Engineer: How does an antibody grip a surface crowded with both acidic and basic side chains, where a charge that suits one neighbor may repel the next? The target is cob(I)yrinic acid a,c-diamide adenosyltransferase, from bacteria.

Target sequence: MKGYIHVYTGDGKGKTTSSIGLAMRAVGAGKRVAIVFFDKAGNFYSERNILDAKFDEQIDWWAFGRERFNPKTQEFDFSISDDDKMEVRRGIELALDVMNKARHDLLILDEINNVLHQQLIELAYILDLISKKPAKMELVLTGRNARPEILQAADLVTDMRNVKHYIDKDVKARKGIDY

Starting antibody Fv: VH: DVQLQESGPSLVKPSQTLSLTCSVTGDSVTNGHWSWIRKFPGNRLEYMGFVNDDGDTKYNPSLKSRISITRDTSKNQYYLDLNSVTTEDTATYYCANDDFRYWGQGTLVTVSA VL: DIVLTQSPATLSVTPGNSVSLSCRASQSVRFDLHWYQQKSHESPRLLIKYANRRLSGIPSRFSGSGSGTDFTLSINSVETEDFGMYFCQQMGKIPYTFGGGTKLEIK

Here is the predicted structure of the unmutated complex.
């Protein structure tokens, strides 16, 4: 019944995708899942369509960030603003509320490691959130460049390394595969 | 399909205890939060409280000294006891699941001498 | 207790027209505001959770918006089956509270 802390980090593909895969396993076992997406807006990412259409009883999700993908250029905008910082703060506050209410068995904080690395939020907020995890809740933190303090707090760490990627051959992001 | 059904008396005398049962099918009362809500004449809804998956309870402070919510996991039921009722407790009582997606049909309880 | 004030109390509309229902909280509930429909002799039906998440099976003419203290339920092109009571509910702070309701009725 004890829940553990997972960190999925590294420069390779699979961090968010593996956390969604874990959510599917949890739902298959009758569990309720909460997902907080950081720095990813709206319904741009294709898997969110199926979350709304098929999993609205088992999965609650929220997105805190702005649209980064430009569909005309097929490219991502990596700029950062003060509004981005406010959105991350709102996402952390929602995550703490999810923990306090304890209505979910699994909480996924997608891209939280990266927003910390980009200094959109202070380390103390993330460590405070980790310290408040209900004992029975599984917590997953995804994103590149996870801080050593986060890695030390985790019970499971997976480092996804970028060994080879078709982006090196100028292949643009593709709907349904990359987003 | 999750289904909830309230049962119990439709008439209770003042100063007595109102006792209701919610029977649950399609889910276990050990999963998540299980709530009681009431609707007064005049369409005012009041959240009464819940019992959670560990058997712990949280009550509306206005009812805290009078309310008890319990469960029987072997029967897959949970219960409302409201002590020392007055005519102001006349309402339609509903049970509802964790996220309020599934409600019972409601049972009118009249408190009258 | 967080007080939810719904307005208007009664809204008369001809089917086919669009309407907006207001819910205002006495203090911030962030996104933890939920909308229900209750028709005569029926139990409440959850329409929108977390301010703007429409449940599966709810017609797309229903939508929700807002955060913090000001929330709106919109119904585009009202149909005859939409008449009844509409309640907002907050789950941001115990005790959870409901608004007083808006009655949507045929004009």
């Amino acid at each position: 019944m004890k829940g553990y802390i997972h960190v999925y980090t590294g420069d390779g593909k699979g961090k968010t995708t593996s956390s969604i895969g874990l959510a599917m396993r949890a739902v298959g076992a009758g569990k309720r899942v909460a997902i907080v997406f950081f720095d990813k807006a709206g319904n741009f990412y294709s898997e969110r369509n199926i979350l709304d259409a098929k999993f609205d009883e088992q999965i609650d999700w929220w997105a805190f960030g702005r649209e980064r993908f430009n569909p005309k250029t097929q490219e991502f905008d990596f700029s950062i603003s003060d509004d981005d910082k406010m959105e991350v703060r709102r996402g952390i506050e929602l995550a703490l509320d999810v923990m306090n209410k304890a209505r979910h068995d699994l909480l996924i904080l997608d891209e939280i490691n990266n927003v910390l690395h980009q200094q959109l939020i202070e380390l103390a907020y993330i460590l405070d959130l980790i310290s408040k995890k209900p004992a029975k809740m599984e917590l997953v933190l995804t994103g590149r460049n996870a801080r050593p303090e986060i890695l030390q707090a985790a019970d499971l760490v997976t480092d996804m390394r970028n060994v080879k990627h078709y982006i090196d051959k100028d292949v643009k992001a593709r709907k349904g595969i990359d987003y | 399909d999750v289904q909830l059904q309230e049962s119990g008396p439709s008439l209770v005398k003042p100063s007595q205890t109102l006792s209701l049962t919610c029977s649950v099918t399609g889910d276990s009362v050990t999963n998540g939060h299980w709530s009681w809500i009431r609707k007064f004449p005049g369409n005012r809804l009041e959240y009464m409280g819940f019992v959670n998956d560990d058997g712990d309870t949280k009550y509306n402070p206005s009812l805290k000294s009078r309310i008890s919510i319990t469960r029987d996991t072997s029967k897959n039921q949970y219960y409302l006891d409201l002590n020392s009722v007055t005519t102001e407790d006349t309402a339609t009582y509903y049970c509802a699941n964790d996220d309020f997606r599934y409600w019972g049909q409601g049972t009118l309880v009249t408190v009258s001498a | 207790d967080i007080v939810l004030t719904q307005s208007p109390a009664t809204l008369s509309v001809t089917p086919g027209n669009s309407v907006s229902l207001s819910c205002r909280a006495s203090q911030s509930v962030r996104f933890d505001l939920h909308w229900y429909q209750q028709k005569s002799h029926e139990s409440p039906r959850l329409l929108i959770k977390y301010a703007n998440r429409r449940l599966s099976g709810i017609p797309s003419r229903f939508s929700g918006s807002g955060s913090g203290t000001d929330f709106t339920l919109s119904i585009n092109s009202v149909e005859t089956e939409d008449f009844g009571m509409y309640f907002c509910q907050q789950m941001g702070k115990i005790p959870y509270t409901f608004g007083g309701g808006t009655k949507l009725e045929i004009k």

Analyst: Every structure and binding effect here is computed rather than measured. Numbering is sequential along each chain. Heavy- and light-chain residues are marked HC and LC, and unmarked residues are the target's.

Engineer: The first step is HC R101K, in CDR-H3. The arginine lies against target Asp56 and Glu57, forming a salt bridge and a backbone hydrogen bond with Asp56. Is the variant predicted to bind less or more avidly than the start?

Analyst: Far less avidly, with no reliable pose. Lysine keeps the charge, so in this setting arginine's wider hydrogen-bonding reach may matter. The start remains the running best.

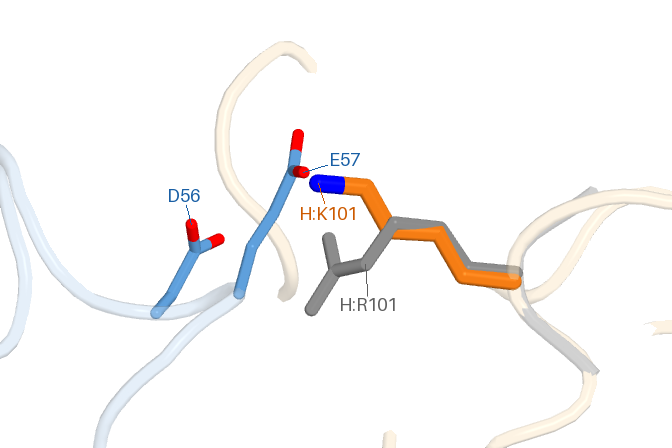
HC R101K laid onto the earlier pose near Asp56 and Glu57, with the old side chain gray, the new one orange and target residues blue. These views use one predicted model apiece and draw its polar contacts as dashes; only those that persist from model to model count as bonds in the text.

Engineer: Next come HC N52D and LC D32F/M91L. HC Asn52 has no steady contact. LC Asp32 pairs with target Lys101 but sits near Asp97, and LC Met91 hydrogen-bonds to Lys101 through its backbone. Is this a predicted improvement?

Analyst: Yes, and all three carry forward. LC Phe32 packs against Leu94, Asp97 and Lys101, while LC Leu91 only grazes Lys101 and HC Asp52 stays unengaged. The ring plausibly relieves repulsion and covers a greasy patch of helix, though its share isn't isolated.

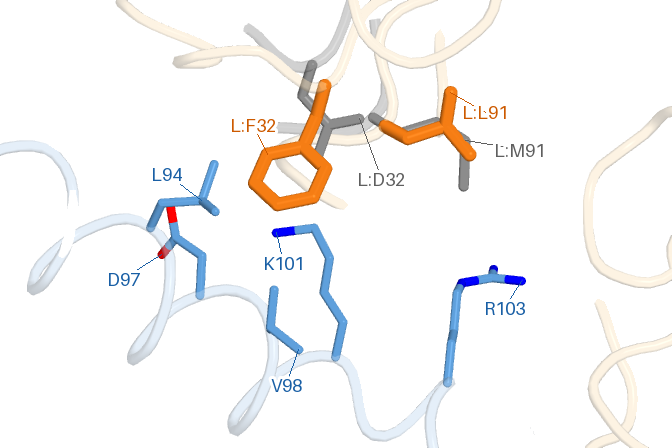
LC D32F/M91L with target Leu94, Asp97, Val98, Lys101 and Arg103.

Engineer: Take LC F32H/Y50V/R53W/Y96E. LC Phe32 covers that patch, LC Tyr50 rests on Asp60 and Trp62, LC Arg53 holds Trp61 by packing and a backbone hydrogen bond, and LC Tyr96 hydrogen-bonds to Arg103. What's the predicted outcome?

Analyst: A large reduction, so the running best stands. No dependable pose emerges. Disturbing the helix and strand contacts together may be too much, but no single mutation can be blamed.

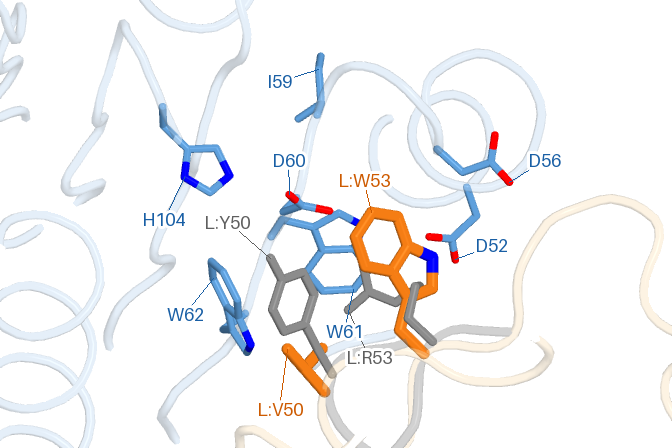
LC Y50V/R53W laid onto the earlier pose near target Asp60, Trp61 and Trp62.

Engineer: Now HC D27E/G32W and LC F32V/G92E. HC Asp27 brushes target Arg32, HC Gly32 has no steady partner, LC Phe32 is on the helix, and LC Gly92 grazes Lys101. Less or more avid in the model?

Analyst: Far less, and none is kept. The pose is uncertain, so I can only suggest that tryptophan crowds a glycine's space or that valine covers too little helix.

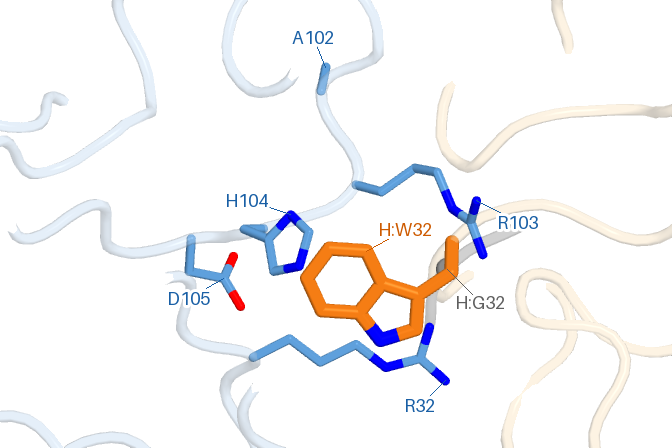
HC G32W near target Arg32, Arg103 and Asp105.

Engineer: Consider HC H33R/D99S with LC R53K/L55M. HC His33 leans on Arg103, HC Asp99 skims Glu57, LC Arg53 holds Trp61, and LC Leu55 skims Asp56. Does predicted binding improve?

Analyst: It does, giving a new running best. HC Arg33 hydrogen-bonds to the backbone of Lys101 and Ala102, despite nearby Arg103. HC Ser99 hydrogen-bonds to Glu57, LC Met55 packs on Asp56, and LC Lys53 keeps the Trp61 backbone bond. Gripping the backbone and removing an acid beside Glu57 could both help. Meanwhile, HC Arg101 loses its packing and backbone bond with Asp56.

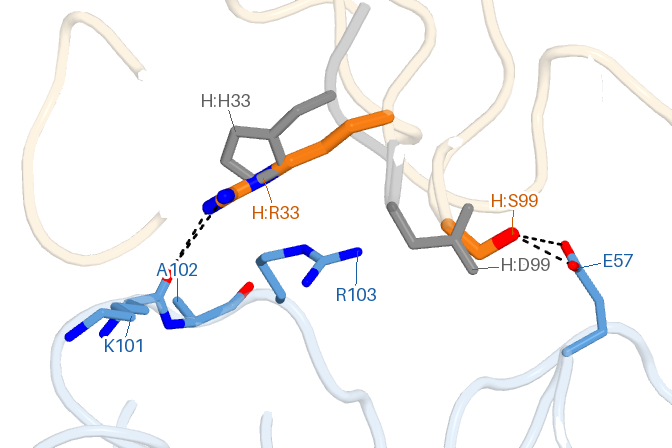
HC H33R/D99S with target Glu57, Lys101, Ala102 and Arg103.

Engineer: Then HC R101K with LC F31V/G92D. HC Arg101 now bridges to Asp56 and touches Glu57, LC Phe31 packs on Phe64, and LC Gly92 grazes target Lys101. What outcome is computed?

Analyst: An improvement, and all three stay. HC Lys101 keeps the Asp56 salt bridge, and LC Val31 just reaches Leu94. LC Asp92 engages target Lys101 through packing, a salt bridge and a backbone hydrogen bond. HC R101K may be tolerable now because the arginine's extra bond is already gone, or its companions may offset a cost.

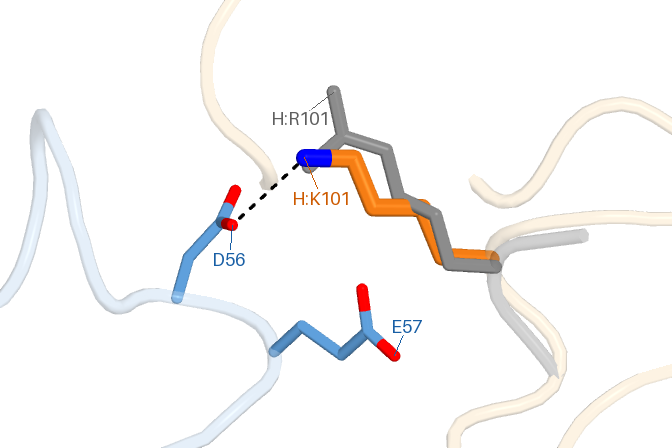
HC R101K beside target Asp56 and Glu57.

Engineer: What about HC R33W alone? The arginine bonds to the target backbone at Lys101, close to the like charge of Arg103. Less or more avid, by prediction?

Analyst: Much less, so arginine stays. Tryptophan packs on Arg103 but loses the backbone bond. That bond appears to be worth more than relief from the repulsion.

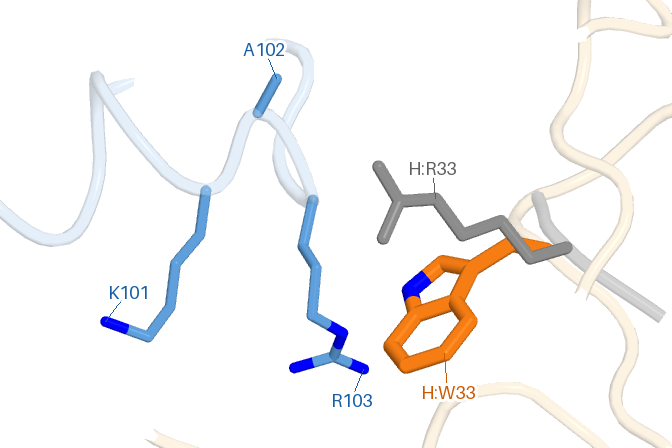
HC R33W near target Lys101, Ala102 and Arg103.

Engineer: Next are HC Y102F and LC V31I/M55S. HC Tyr102 lies against Glu57, LC Val31 brushes Leu94, and LC Met55 lies against Asp56. Is that an expected improvement?

Analyst: No, a severe regression without a trustworthy pose, and it is dropped. Losing the tyrosine hydroxyl and methionine's bulk might loosen the hold on the acidic loop, but the contacts don't settle the cause.

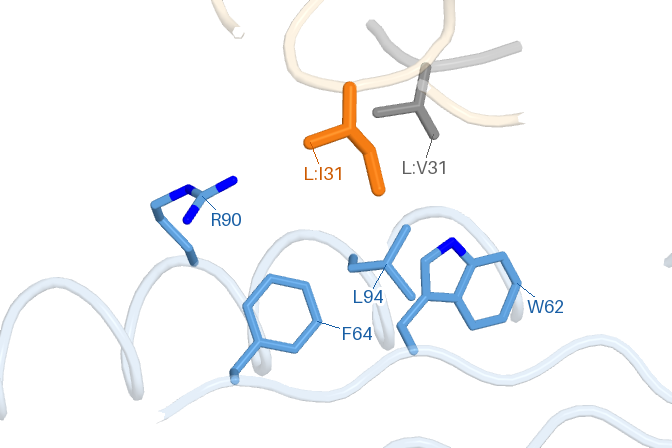
LC V31I near target Trp62, Phe64, Arg90 and Leu94.

Engineer: Take HC R33N/D98E and LC D92K/Y96W. HC Arg33 and LC Asp92 both hold target Lys101, HC Asp98 pairs with Arg32, and LC Tyr96 barely reaches Arg103. What's the modelled outcome?

Analyst: A large reduction, leaving the running best unchanged. HC Asn33 only skims Arg103, and LC Lys92 lies on Asp97 instead. HC Glu98 touches Arg32 and Arg103 without a salt bridge, and LC Trp96 packs on Arg103. The added packing probably can't replace the lost polar bonds.

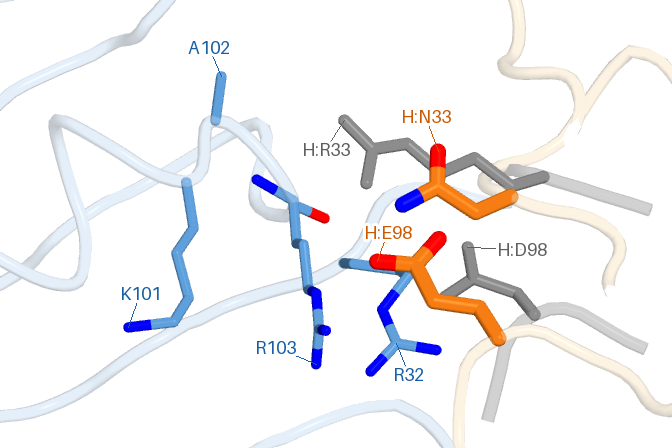
HC R33N/D98E with target Arg32, Lys101, Ala102 and Arg103.

Engineer: Now LC D92Y by itself. The aspartate has packing, a backbone hydrogen bond and a salt bridge with target Lys101. Is predicted binding less or more avid?

Analyst: More avid, and it becomes the running best. Tyrosine gives up the salt bridge but keeps the other contacts, while HC Asp98 and LC Tyr50 gain polar bonds to Arg103. A ring along the lysine's hydrocarbon stem may be worth more than an exposed ion pair.

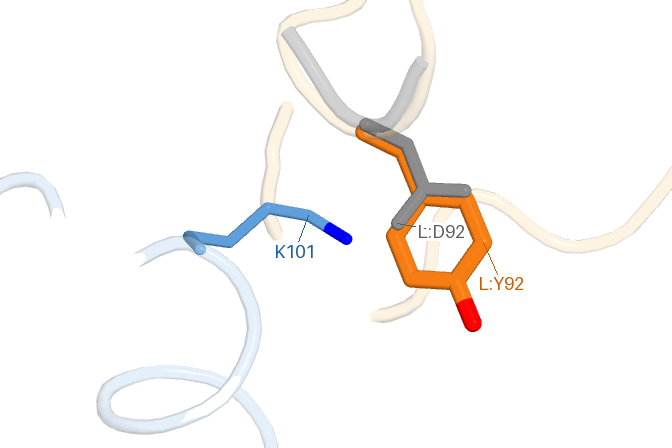
LC D92Y beside target Lys101.

Engineer: Consider HC K58Y with LC Y92D. HC Lys58 has no steady contact, and LC Tyr92 packs and hydrogen-bonds at target Lys101. Does the model show an improvement?

Analyst: No, a large regression, so neither is kept. The salt bridge returns, but both LC Asp92 and HC Arg33 lack their backbone-mediated bonds with Lys101. That fits a preference for tyrosine, although HC Tyr58 may contribute despite making no steady contact.

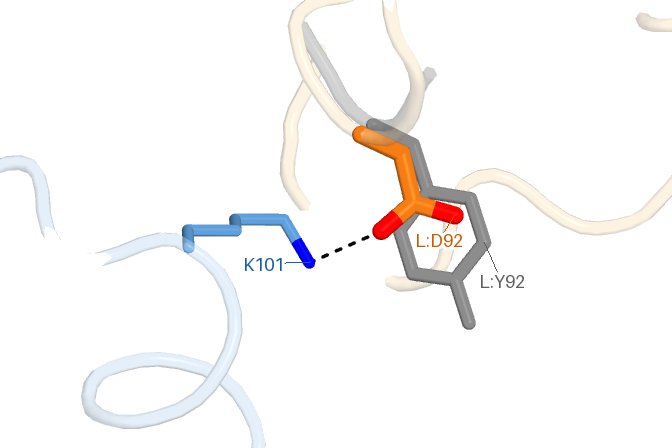
LC Y92D beside target Lys101.

Engineer: Then LC K93E/I94L, at two CDR-L3 positions with no steady target contact. What's the predicted outcome?

Analyst: No meaningful shift, and the running best stands. LC Glu93 just brushes target Lys101, and LC Leu94 stays clear. Both seem peripheral, and losing the HC Asp98 and LC Tyr50 bonds to Arg103 carries no evident net cost.

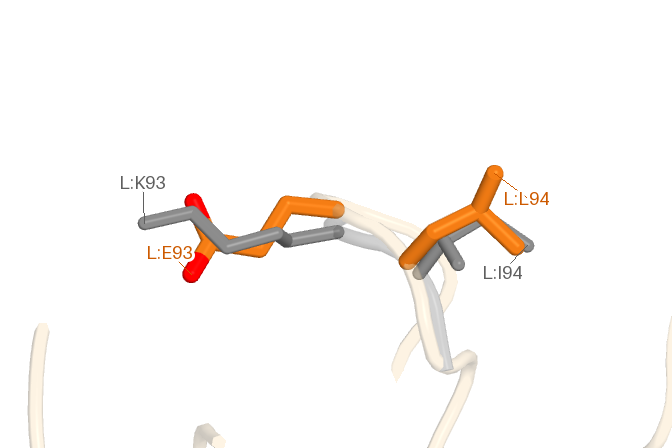
LC K93E/I94L, with no target residue close enough to be drawn.

Engineer: What of HC K101N, where the lysine forms a salt bridge with target Asp56? Less or more avid in the prediction?

Analyst: Far less, so lysine stays. Asparagine packs and hydrogen-bonds with Glu57 instead, and HC Asn97 loses its own bond there. A short, neutral side chain seems a poor substitute for a positive charge reaching Asp56.

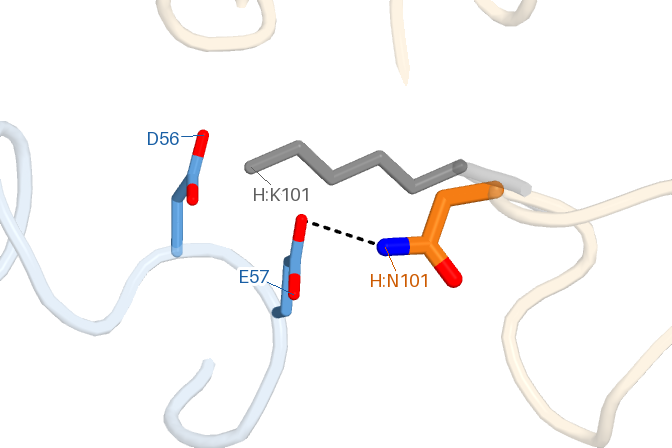
HC K101N near target Asp56 and Glu57.

Engineer: Next, HC D98S and LC Y96D. HC Asp98 bridges to target Arg32 and Arg103, while LC Tyr96 now has no steady contact. Is this a computed improvement?

Analyst: Yes, and both carry forward. HC Ser98 still packs on Arg32, LC Asp96 takes over the Arg103 salt bridge, and LC Leu91 gains packing on Arg103. The acid may be better placed on the light chain, farther from the acidic loop, but the two effects aren't separated.

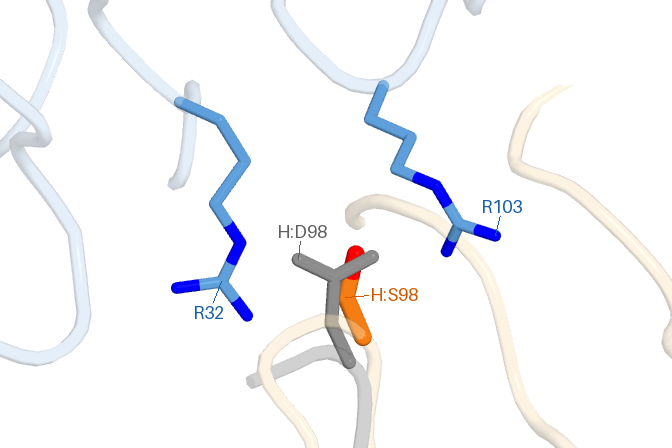
HC D98S near target Arg32 and Arg103.

Engineer: Take HC D53N with LC L91Y/Y92G. HC Asp53 sits near the like-charged Asp105, LC Leu91 packs on Arg103, and LC Tyr92 holds Lys101. What outcome is predicted?

Analyst: A large reduction, and the set is dropped. HC Asn53 skims Lys31 and Asp105, and LC Tyr91 still packs on Arg103. LC Gly92 keeps the backbone bond but loses the packing, and HC Arg33 lets go of Lys101. Those losses may outweigh new HC salt bridges to Lys136.

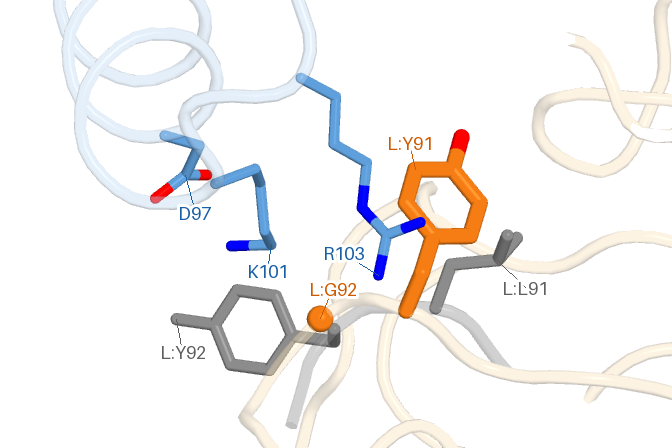
LC L91Y/Y92G with target Asp97, Lys101 and Arg103.

Engineer: Now HC N97T/Y102E and LC D96E. HC Asn97 hydrogen-bonds to Glu57, HC Tyr102 packs on it, and LC Asp96 pairs with Arg103. Is modelled binding less or more avid?

Analyst: Less avid, so the running best holds. HC Thr97 and LC Glu96 preserve their predecessors' bonds, but HC Glu102 puts a negative charge beside Glu57. That repulsion is a likely cost, as is HC Arg33 trading its Lys101 backbone bond for an Asp105 salt bridge.

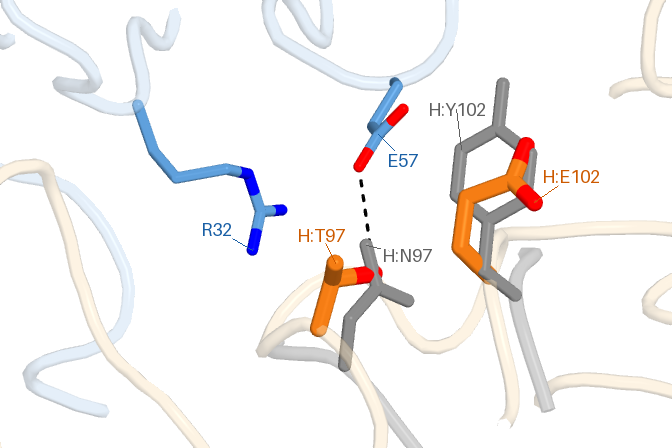
HC N97T/Y102E near target Arg32 and Glu57.

Engineer: Which design is best overall?

Analyst: The one from the HC D98S and LC Y96D step. It carries HC H33R/N52D/D98S/D99S/R101K and LC F31V/D32F/R53K/L55M/M91L/G92Y/Y96D. It is predicted to bind far better than the start, with a confidently modelled interface.

Its sequence: VH: DVQLQESGPSLVKPSQTLSLTCSVTGDSVTNGRWSWIRKFPGNRLEYMGFVDDDGDTKYNPSLKSRISITRDTSKNQYYLDLNSVTTEDTATYYCANSSFKYWGQGTLVTVSA VL: DIVLTQSPATLSVTPGNSVSLSCRASQSVRVFLHWYQQKSHESPRLLIKYANKRMSGIPSRFSGSGSGTDFTLSINSVETEDFGMYFCQQLYKIPDTFGGGTKLEIK

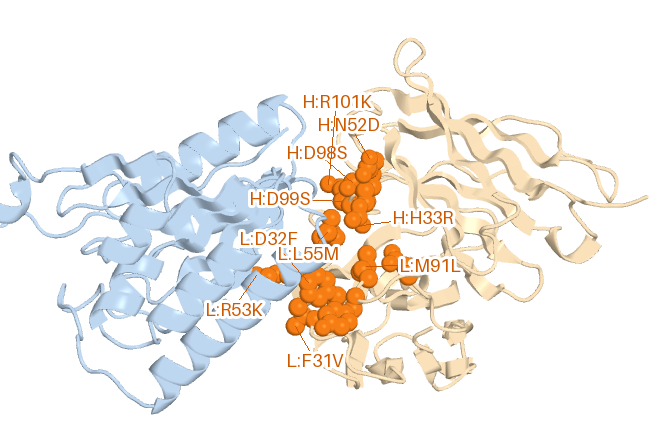
The whole final complex, with the target pale blue, the binder pale orange and side chains that differ from the start as orange spheres.

Engineer: So what does this target want from a binder?

Analyst: Around target Lys101, the predictions favor aromatic rings at LC 32 and LC 92, plus an arginine at HC 33 to reach the backbone. At the Asp56–Glu57 loop, they favor a positive charge at HC 101 with neutral neighbors: hydrogen bonders at HC 97 and HC 99, and packing from HC Tyr102 and LC Met55. Arg103 suits an acid at LC 96, alongside a small, neutral HC 98. LC Lys49, LC Tyr50 and LC Lys53 hold the Asp60–Trp62 strand, and HC Asp54 pairs with Lys136.

The clearest evidence comes from the single mutations at HC 33, HC 101 and LC 92, while the rest depends on combinations or contacts alone. The predictions argue against placing acids beside Glu57 or at LC 32, shrinking the rings around target Lys101, and giving up the HC Arg33 backbone bond for packing or another ion pair.